# Substitutions in a minibinder against translation initiation factor IF-3

The target was IF-3 from Deinococci, or possibly one domain of it: MRQIRLIDDEGNQVGIIDTRDALRMAEEKGLDLVMVGPTAVPPVCKLLDYGKFRFEEQQNEKENRRRARSQEVKSIKFRVKIDENDFKTKTNHVRRFLGEGHKVKVTIMFRGRERTHPELGERILQRVAEVLADVGQPESAPSMMGMDMNMIMVPLKTPAKKADEPKSVETA

The starting design was a 64-residue minibinder: SDEERDAANPGVWRLIATAALPDVGFFALFLRRRRDGRIEFMIVFMKERKFRRYRRQFLEEQAQ

Backbone model:
């Protein structure tokens, strides 16, 4: 395109100018020229730093993935009378989901008179939390809802992946 | 998979093409789908040295 409508890096409308002049302005400011409105007449362009744009885009994508995973709570159910093989299998599933960044709702299902013994469900949930302490932690205490006892587990932070930027400064 | 990711994360810019023009330099064309179904385009013009620095990123993103 010979002419474009330029918006500078501060958001000010520069107006309609030649594309070559816009490229020169970008070079003088150490920025890049980005066409954001290609279907407009003339096309709309902005000045921005592509490196900063890509970094912010990658951070936004990571945050969107975390937000989507935390909104999709996985559900794993245990019977009160669960055997050890099934317990191991299901806790391995919970471990995998926590390692992938998901919250997991761990449910203990009571049947009949088992419901009068909530301590049995609490023991199973305690075992689950202990076995998985290296990858997750309970979000809150277990709670009974109808015939089910629920505990939501959340992933632990990744200490090596997070630099200490916000915690290394003691400021008022 | 990409359609499911787009539904979960609308507004994410995706690199779909690159090109070189003799008088202008290098172009990277990005596309995103809005929640209302509209398609938005963004074209980034950059000099060759900057494009070569990010070239590996471009190729990796296109392979995915």
């Amino acid at each position: 395109m010979r002419q474009i409508r330029l918006i500078d890096d501060e958001g000010n409308q520069v107006g309609i100018i030649d594309t070559r002049d816009a490229l020169r302005m970008a070079e003088e400011k150490g920025l890049d020229l980005v066409m954001v409105g290609p279907t407009a007449v003339p096309p709309v362009c902005k000045l921005l730093d592509y490196g900063k744009f890509r970094f912010e885009e990658q951070q936004n994508e990571k945050e969107n993935r975390r937000r989507a995973r935390s909104q999709e709570v996985k559900s794993i159910k245990f019977r009160v009378k669960i055997d050890e093989n099934d317990f191991k299998t299901k806790t391995n599933h919970v471990r995998r989901f926590l390692g992938e960044g998901h919250k997991v709702k761990v449910t203990i299902m009571f049947r009949g008179r088992e419901r009068t013994h909530p301590e049995l469900g609490e023991r199973i949930l305690q075992r689950v939390a202990e076995v998985l302490a290296d990858v997750g932690q309970p979000e809150s205490a277990p709670s009974m809802m109808g015939m089910d006892m629920n505990m939501i587990m959340v992933p632990l932070k990744t200490p090596a992946k997070k630099a200490d930027e916000p915690k290394s400064v003691e400021t008022a | 998979s990409d359609e499911e990711r787009d539904a979960a994360n609308p507004g994410v810019w995706r690199l779909i093409a690159t090109a070189a023009l003799p008088d202008v330099g290098f172009f990277a064309l990005f596309l995103r789908r809005r929640r209302d179904g509209r398609i938005e385009f963004m074209i980034v013009f950059m000099k060759e040295r900057k494009f070569r620095r990010y070239r590996r990123q471009f190729l990796e993103e296109q392979a995915q």

The site on the target comprised a strand running from D32 to V36, loop residues P38 and D49, and helical residues including L23, E27, Y50, F53, R54, E57 and E61. All structures and binding effects described here were predicted by computer, and none was measured. Each candidate was made from, and compared with, the best design so far, called the incumbent. Residues belong to the binder unless marked as the target's.

Candidate 1. F45→Y/R49→A/Y54→F altered the third strand and second helix of the starting design, which had no reliable placement on the target. The modelled interaction got weaker. The candidate could not be placed either, so no contacts explained why.

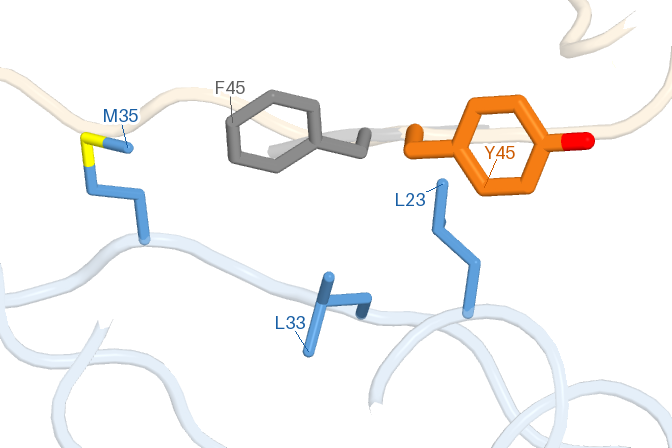
F45→Y is shown with the old side chain in gray, the new one in orange, and target L23, L33 and M35 in blue. Each close-up shows one of several predicted models, with close polar atoms joined by dashes; a bond that most other predictions lack is treated as absent in the text.

Candidate 2. F45→Y/Y54→F/Q57→E paired the same aromatic swaps with a new helix charge, again without known starting contacts. The modelled interaction weakened, and the placement remained uncertain.

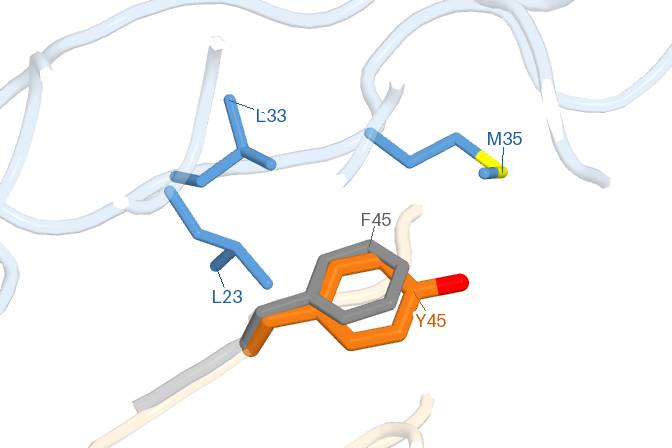
F45→Y appears beside target L23, L33 and M35.

Candidate 3. D23→E/V24→I/F30→I changed a loop and the second strand, whose contacts were still undefined. The modelled interaction got stronger, and this became the incumbent. The binder now had a credible placement, with I24 against target L23 and I30 against target Y50, while E23 found no lasting partner. Better hydrophobic fit may have helped, but no substitution could be credited alone.

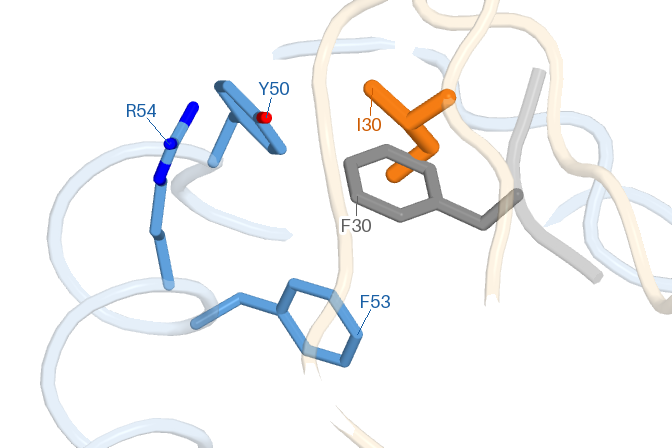
F30→I is shown with target Y50, F53 and R54.

Candidate 4. W13→R/I43→M replaced a loop tryptophan lying against target E57 and a strand isoleucine that met target M35 through packing and backbone hydrogen bonding. The modelled interaction became much stronger, and both substitutions were carried forward. R13 added a salt bridge to target E57, while M43 kept the isoleucine's contacts. Elsewhere, F26 settled against target L23 and E27, R33 replaced R32 in pairing with target E57, and I30 and F41 lost their packing. Bringing positive charge to an acidic surface was the likeliest benefit.

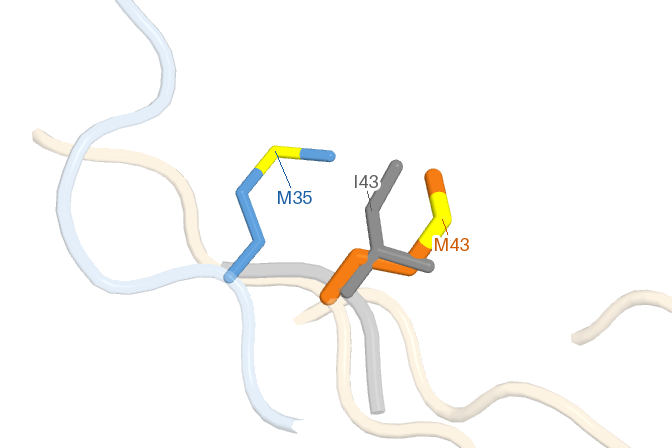
I43→M appears next to target M35.

Candidate 5. Y54→E/Q57→D put acids in the second helix, where Y54 rested on target Y50 and R54, and Q57 grazed target R54. A much weaker modelled interaction resulted. E54 still touched target Y50 but traded packing on target R54 for a salt bridge, and I24 left target L23. Charge pairing apparently could not make up for the lost packing.

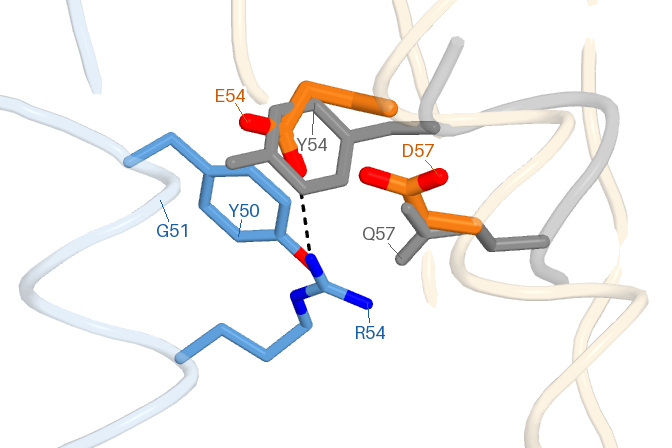
Y54→E/Q57→D is shown with target Y50, G51 and R54.

Candidate 6. V44→E changed a third-strand valine nestled against target V34 and Y50. The modelled interaction got much weaker, and the binder no longer had a dependable placement. Burying a carboxylate among these side chains probably cost it its surrounding water without supplying a counter-charge.

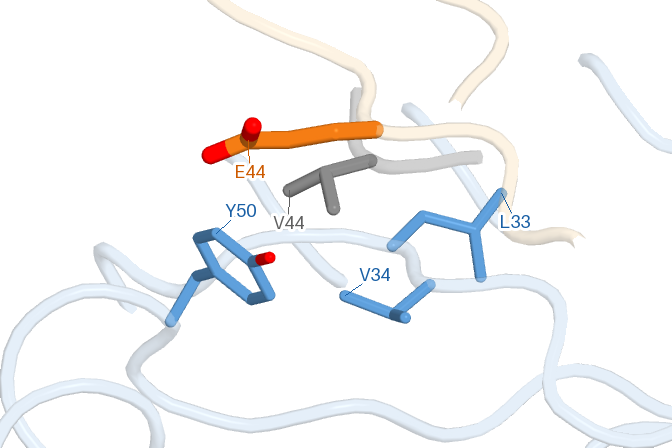
V44→E appears with target L33, V34 and Y50.

Candidate 7. E23→D shortened a loop acid that had no stable target contact. The modelled interaction was essentially unchanged, so the incumbent stayed. D23 formed a salt bridge with target R20, but such pairs often contribute little when water competes for them.

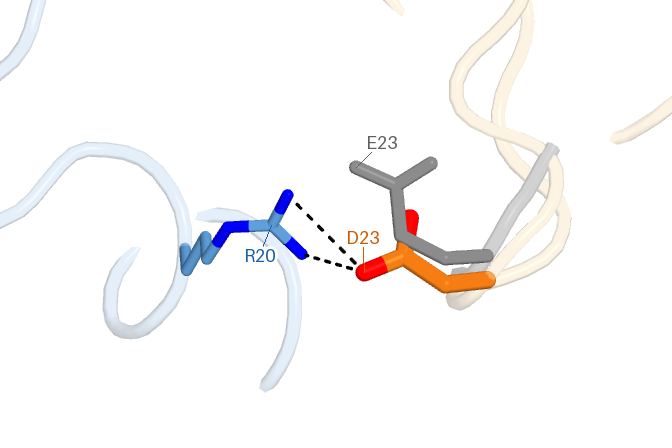
E23→D is shown beside target R20.

Candidate 8. L21→A/Y54→F trimmed a first-strand leucine that brushed target L23 and removed the hydroxyl from the ring lying on target Y50 and R54. This weakened the modelled interaction. F54 kept those partners and added target G51, and A21 stayed near target L23. Other contacts appeared, but M42 came away from target V34. That loss may have mattered, though neither substitution was isolated.

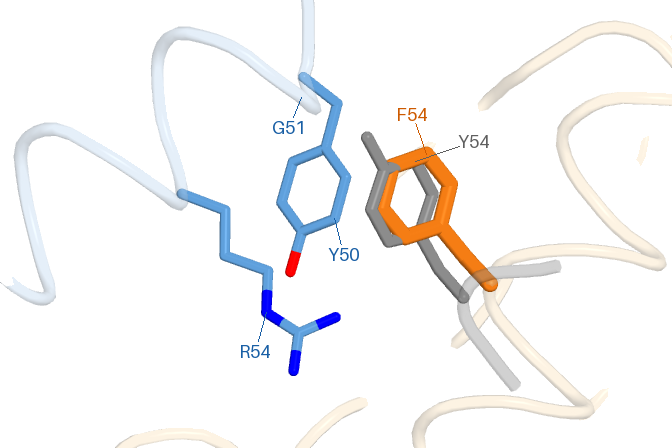
Y54→F appears with target Y50, G51 and R54.

Candidate 9. A8→V/V12→A changed a first-helix alanine with no regular target partner and a loop valine just within reach of target R65. The modelled interaction held about level, and the incumbent remained. Neither new residue engaged the target consistently, suggesting that both positions were peripheral.

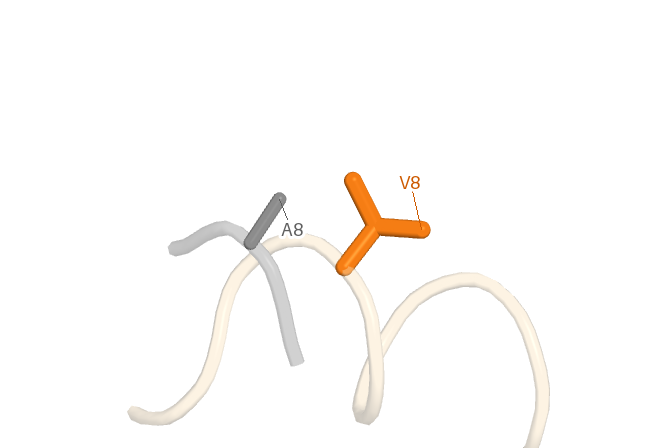
A8→V is shown with no target residue close enough to draw.

Candidate 10. R13→W/M43→I/Y54→F replaced the arginine paired with target E57, the methionine on target M35 and the tyrosine on target Y50 and R54. The modelled interaction became far weaker, with no trustworthy placement. Loss of the R13 salt bridge was a plausible cause, but this candidate could not separate the substitutions.

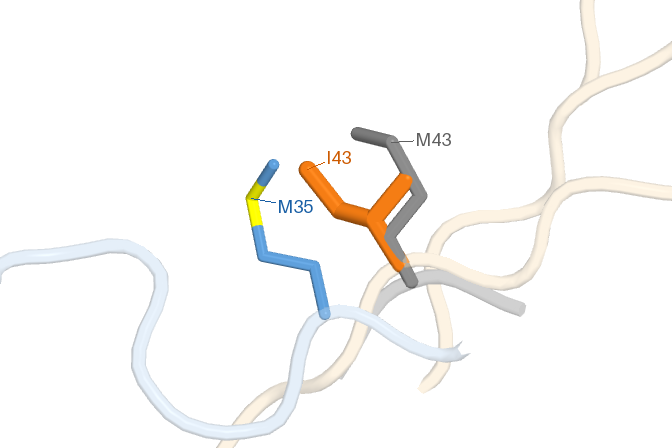
M43→I is shown next to target M35.

Candidate 11. F26→Y/K47→R added a hydroxyl to the second-strand ring against target L23 and E27, and exchanged the loop lysine salt-bridged to target E27. The modelled interaction weakened sharply, and the binder could not be placed with confidence. Both swaps were chemically conservative, so this corner may have had little room for one or both larger groups.

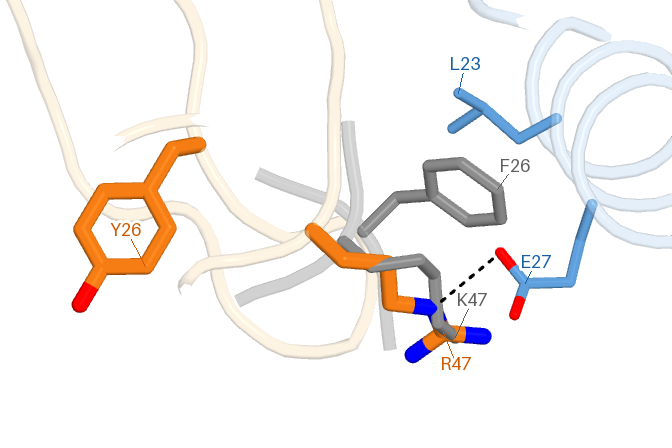
F26→Y/K47→R appears with target L23 and E27.

Candidate 12. L21→P/L31→K replaced strand leucines that only skimmed target L23 and Y50, respectively. The modelled interaction got much weaker, leaving no convincing placement. Such light contacts hardly explained the loss. The binder's own fold may have suffered, since proline disrupts strand hydrogen bonding and lysine fits poorly into hydrophobic packing.

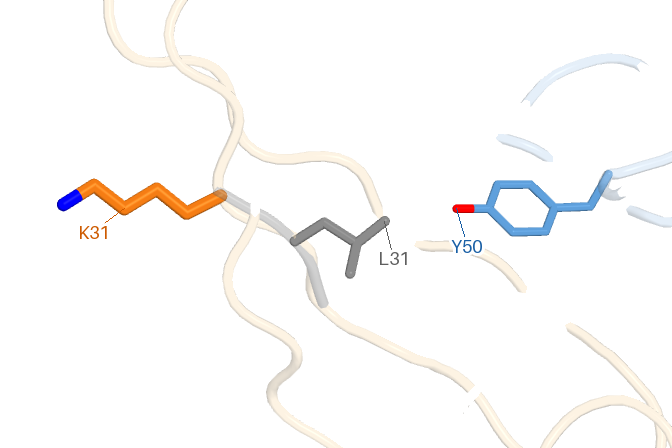
L31→K is shown near target Y50, with the candidate overlaid on the incumbent's placement.

Candidate 13. R13→W/F41→Y/M43→I changed the arginine paired with target E57, a phenylalanine grazing target P38 and the methionine on target M35. The result was a far weaker modelled interaction. W13 lay against target F53 and E57, Y41 lay against target P38 and T39, and I43 kept the methionine's contacts. However, R13's and R33's salt bridges to target E57 vanished, as did F26's packing. This reversal of candidate 4's gains suggested that the added packing could not replace them.

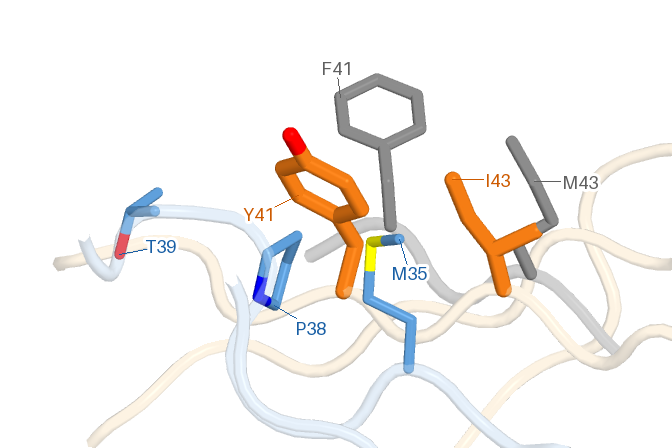
F41→Y/M43→I appears with target M35, P38 and T39.

Candidate 14. F45→V/M46→W redistributed bulk along the third strand. F45 had touched target M1, L23 and L33 and hydrogen-bonded to the backbone of the last, while M46 had rested on target D32 and Y50. The modelled interaction weakened greatly, and the placement became uncertain. Valine may have left a cavity, tryptophan may have crowded its neighbours, or both.

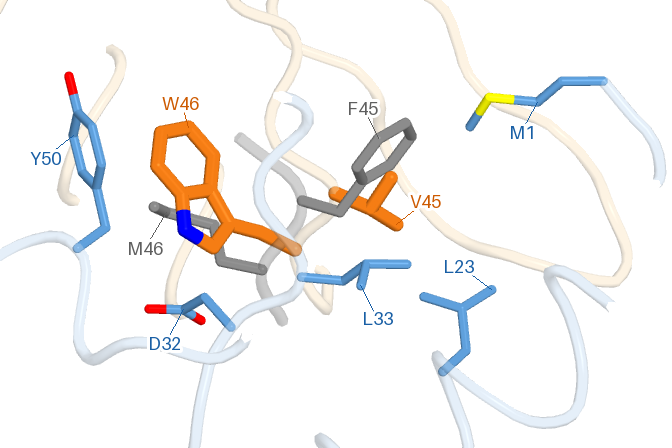
F45→V/M46→W is shown with target M1, L23, D32, L33 and Y50.

Candidate 15. M43→I changed only the strand residue that packed against target M35 and hydrogen-bonded to its backbone. The modelled interaction got stronger, making this the incumbent. The contacts were unchanged and did not explain the gain, though isoleucine's preference for strands might. This design differed from candidate 3 only by W13→R, so the arginine accounted for candidate 4's advance.

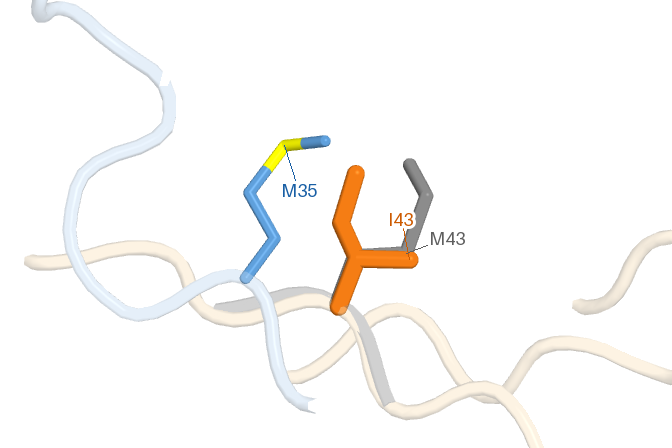
M43→I appears beside target M35.

Candidate 16. F41→L/Y54→I replaced a ring lightly touching target M35, V36 and P38 and another lying on target Y50 and R54. Little changed in the strength of the modelled interaction, and the incumbent was kept. L41 made the same light contacts, while I54 retained only target Y50. Meanwhile L31 packed against target Y50 and Q57 hydrogen-bonded to target R54, perhaps compensating for the missing ring.

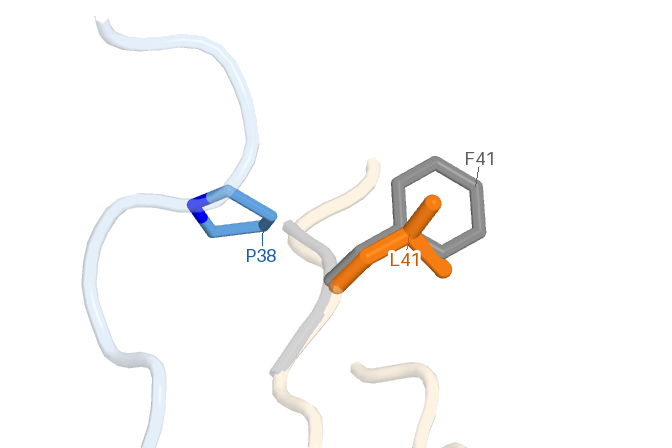
F41→L is shown with target P38.

Candidate 17. F26→W enlarged the ring against target L23 and E27. The modelled interaction stayed about the same, and the substitution was not retained. W26 kept both partners and also reached target A26. The position evidently had room, so bulk there was an unlikely explanation for candidate 11.

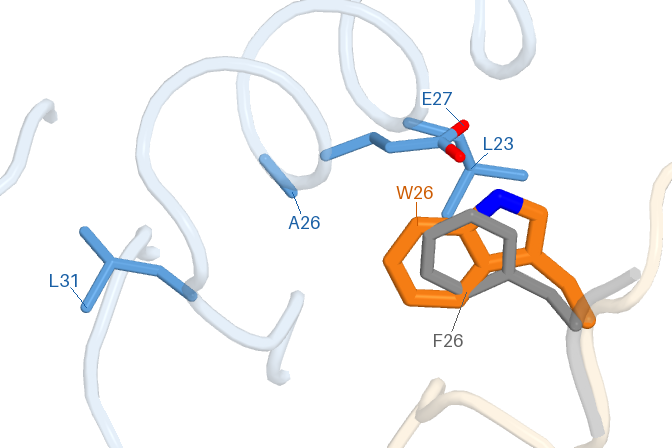
F26→W appears with target L23, A26, E27 and L31.

Candidate 18. F58→D put an acid in place of a second-helix ring resting on target Y50 and R54. The modelled interaction got much weaker. D58 formed a salt bridge with target R54 but lost the ring's packing. Despite added contacts nearby, R35 also parted from target E61, and M46 from target D32. As in candidate 5, this patch seemed to favor nonpolar cover over an opposite charge.

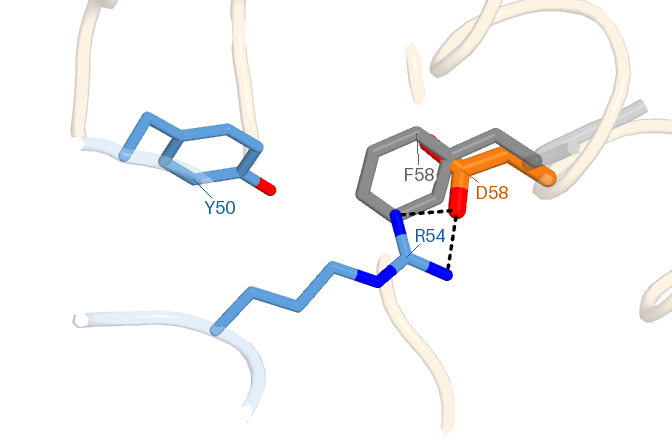
F58→D is shown with target Y50 and R54.

Candidate 19. V44→Y/M46→E changed the valine on target V34 and Y50 and the methionine on target D32 and Y50. A far weaker modelled interaction followed, without a reliable placement. Tyrosine may have been too large, and glutamate may have been repelled by target D32, but their effects could not be separated.

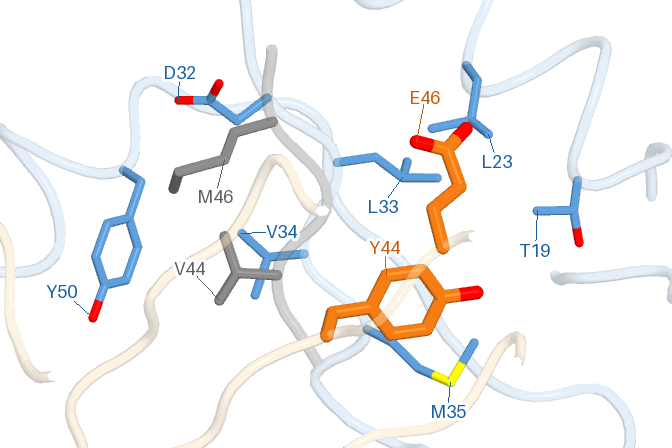
V44→Y/M46→E is overlaid on the incumbent's placement, near target residues including D32, V34 and Y50.

The best design was candidate 15, which carried W13→R/D23→E/V24→I/F30→I and had a much stronger modelled interaction than the start: SDEERDAANPGVRRLIATAALPEIGFFALILRRRRDGRIEFMIVFMKERKFRRYRRQFLEEQAQ

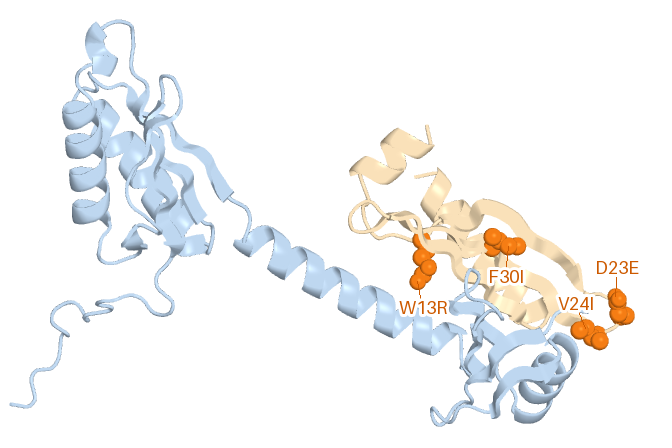
The final complex is shown with the target in pale blue, the binder in pale orange and the side chains that differ from the start as orange spheres.

The predictions favored a binder whose third strand paired with the target's backbone at L33 and M35 and carried hydrophobic side chains from M42 to M46. Isoleucine did better than methionine at 43, alongside a compact V44, an aromatic F45 and a flexible M46. Around this strand, I24 and an aromatic residue at 26 covered target L23, while Y54 and F58 covered target Y50 and R54.

The predictions also favored positive charge facing the target's acids, most clearly R13 at target E57. In the final model, R33 and R35 served the target's E57 and E61 patch, K47 met target E27, and K50 met target D32 and D49, though none of these was tested alone. Binder E61 paired with target R54, but trading a packed ring for such a salt bridge was disfavored. So were an acid at 44 and, less certainly, large size changes in the pairing strand or substitutions likely to disturb the binder's own sheet.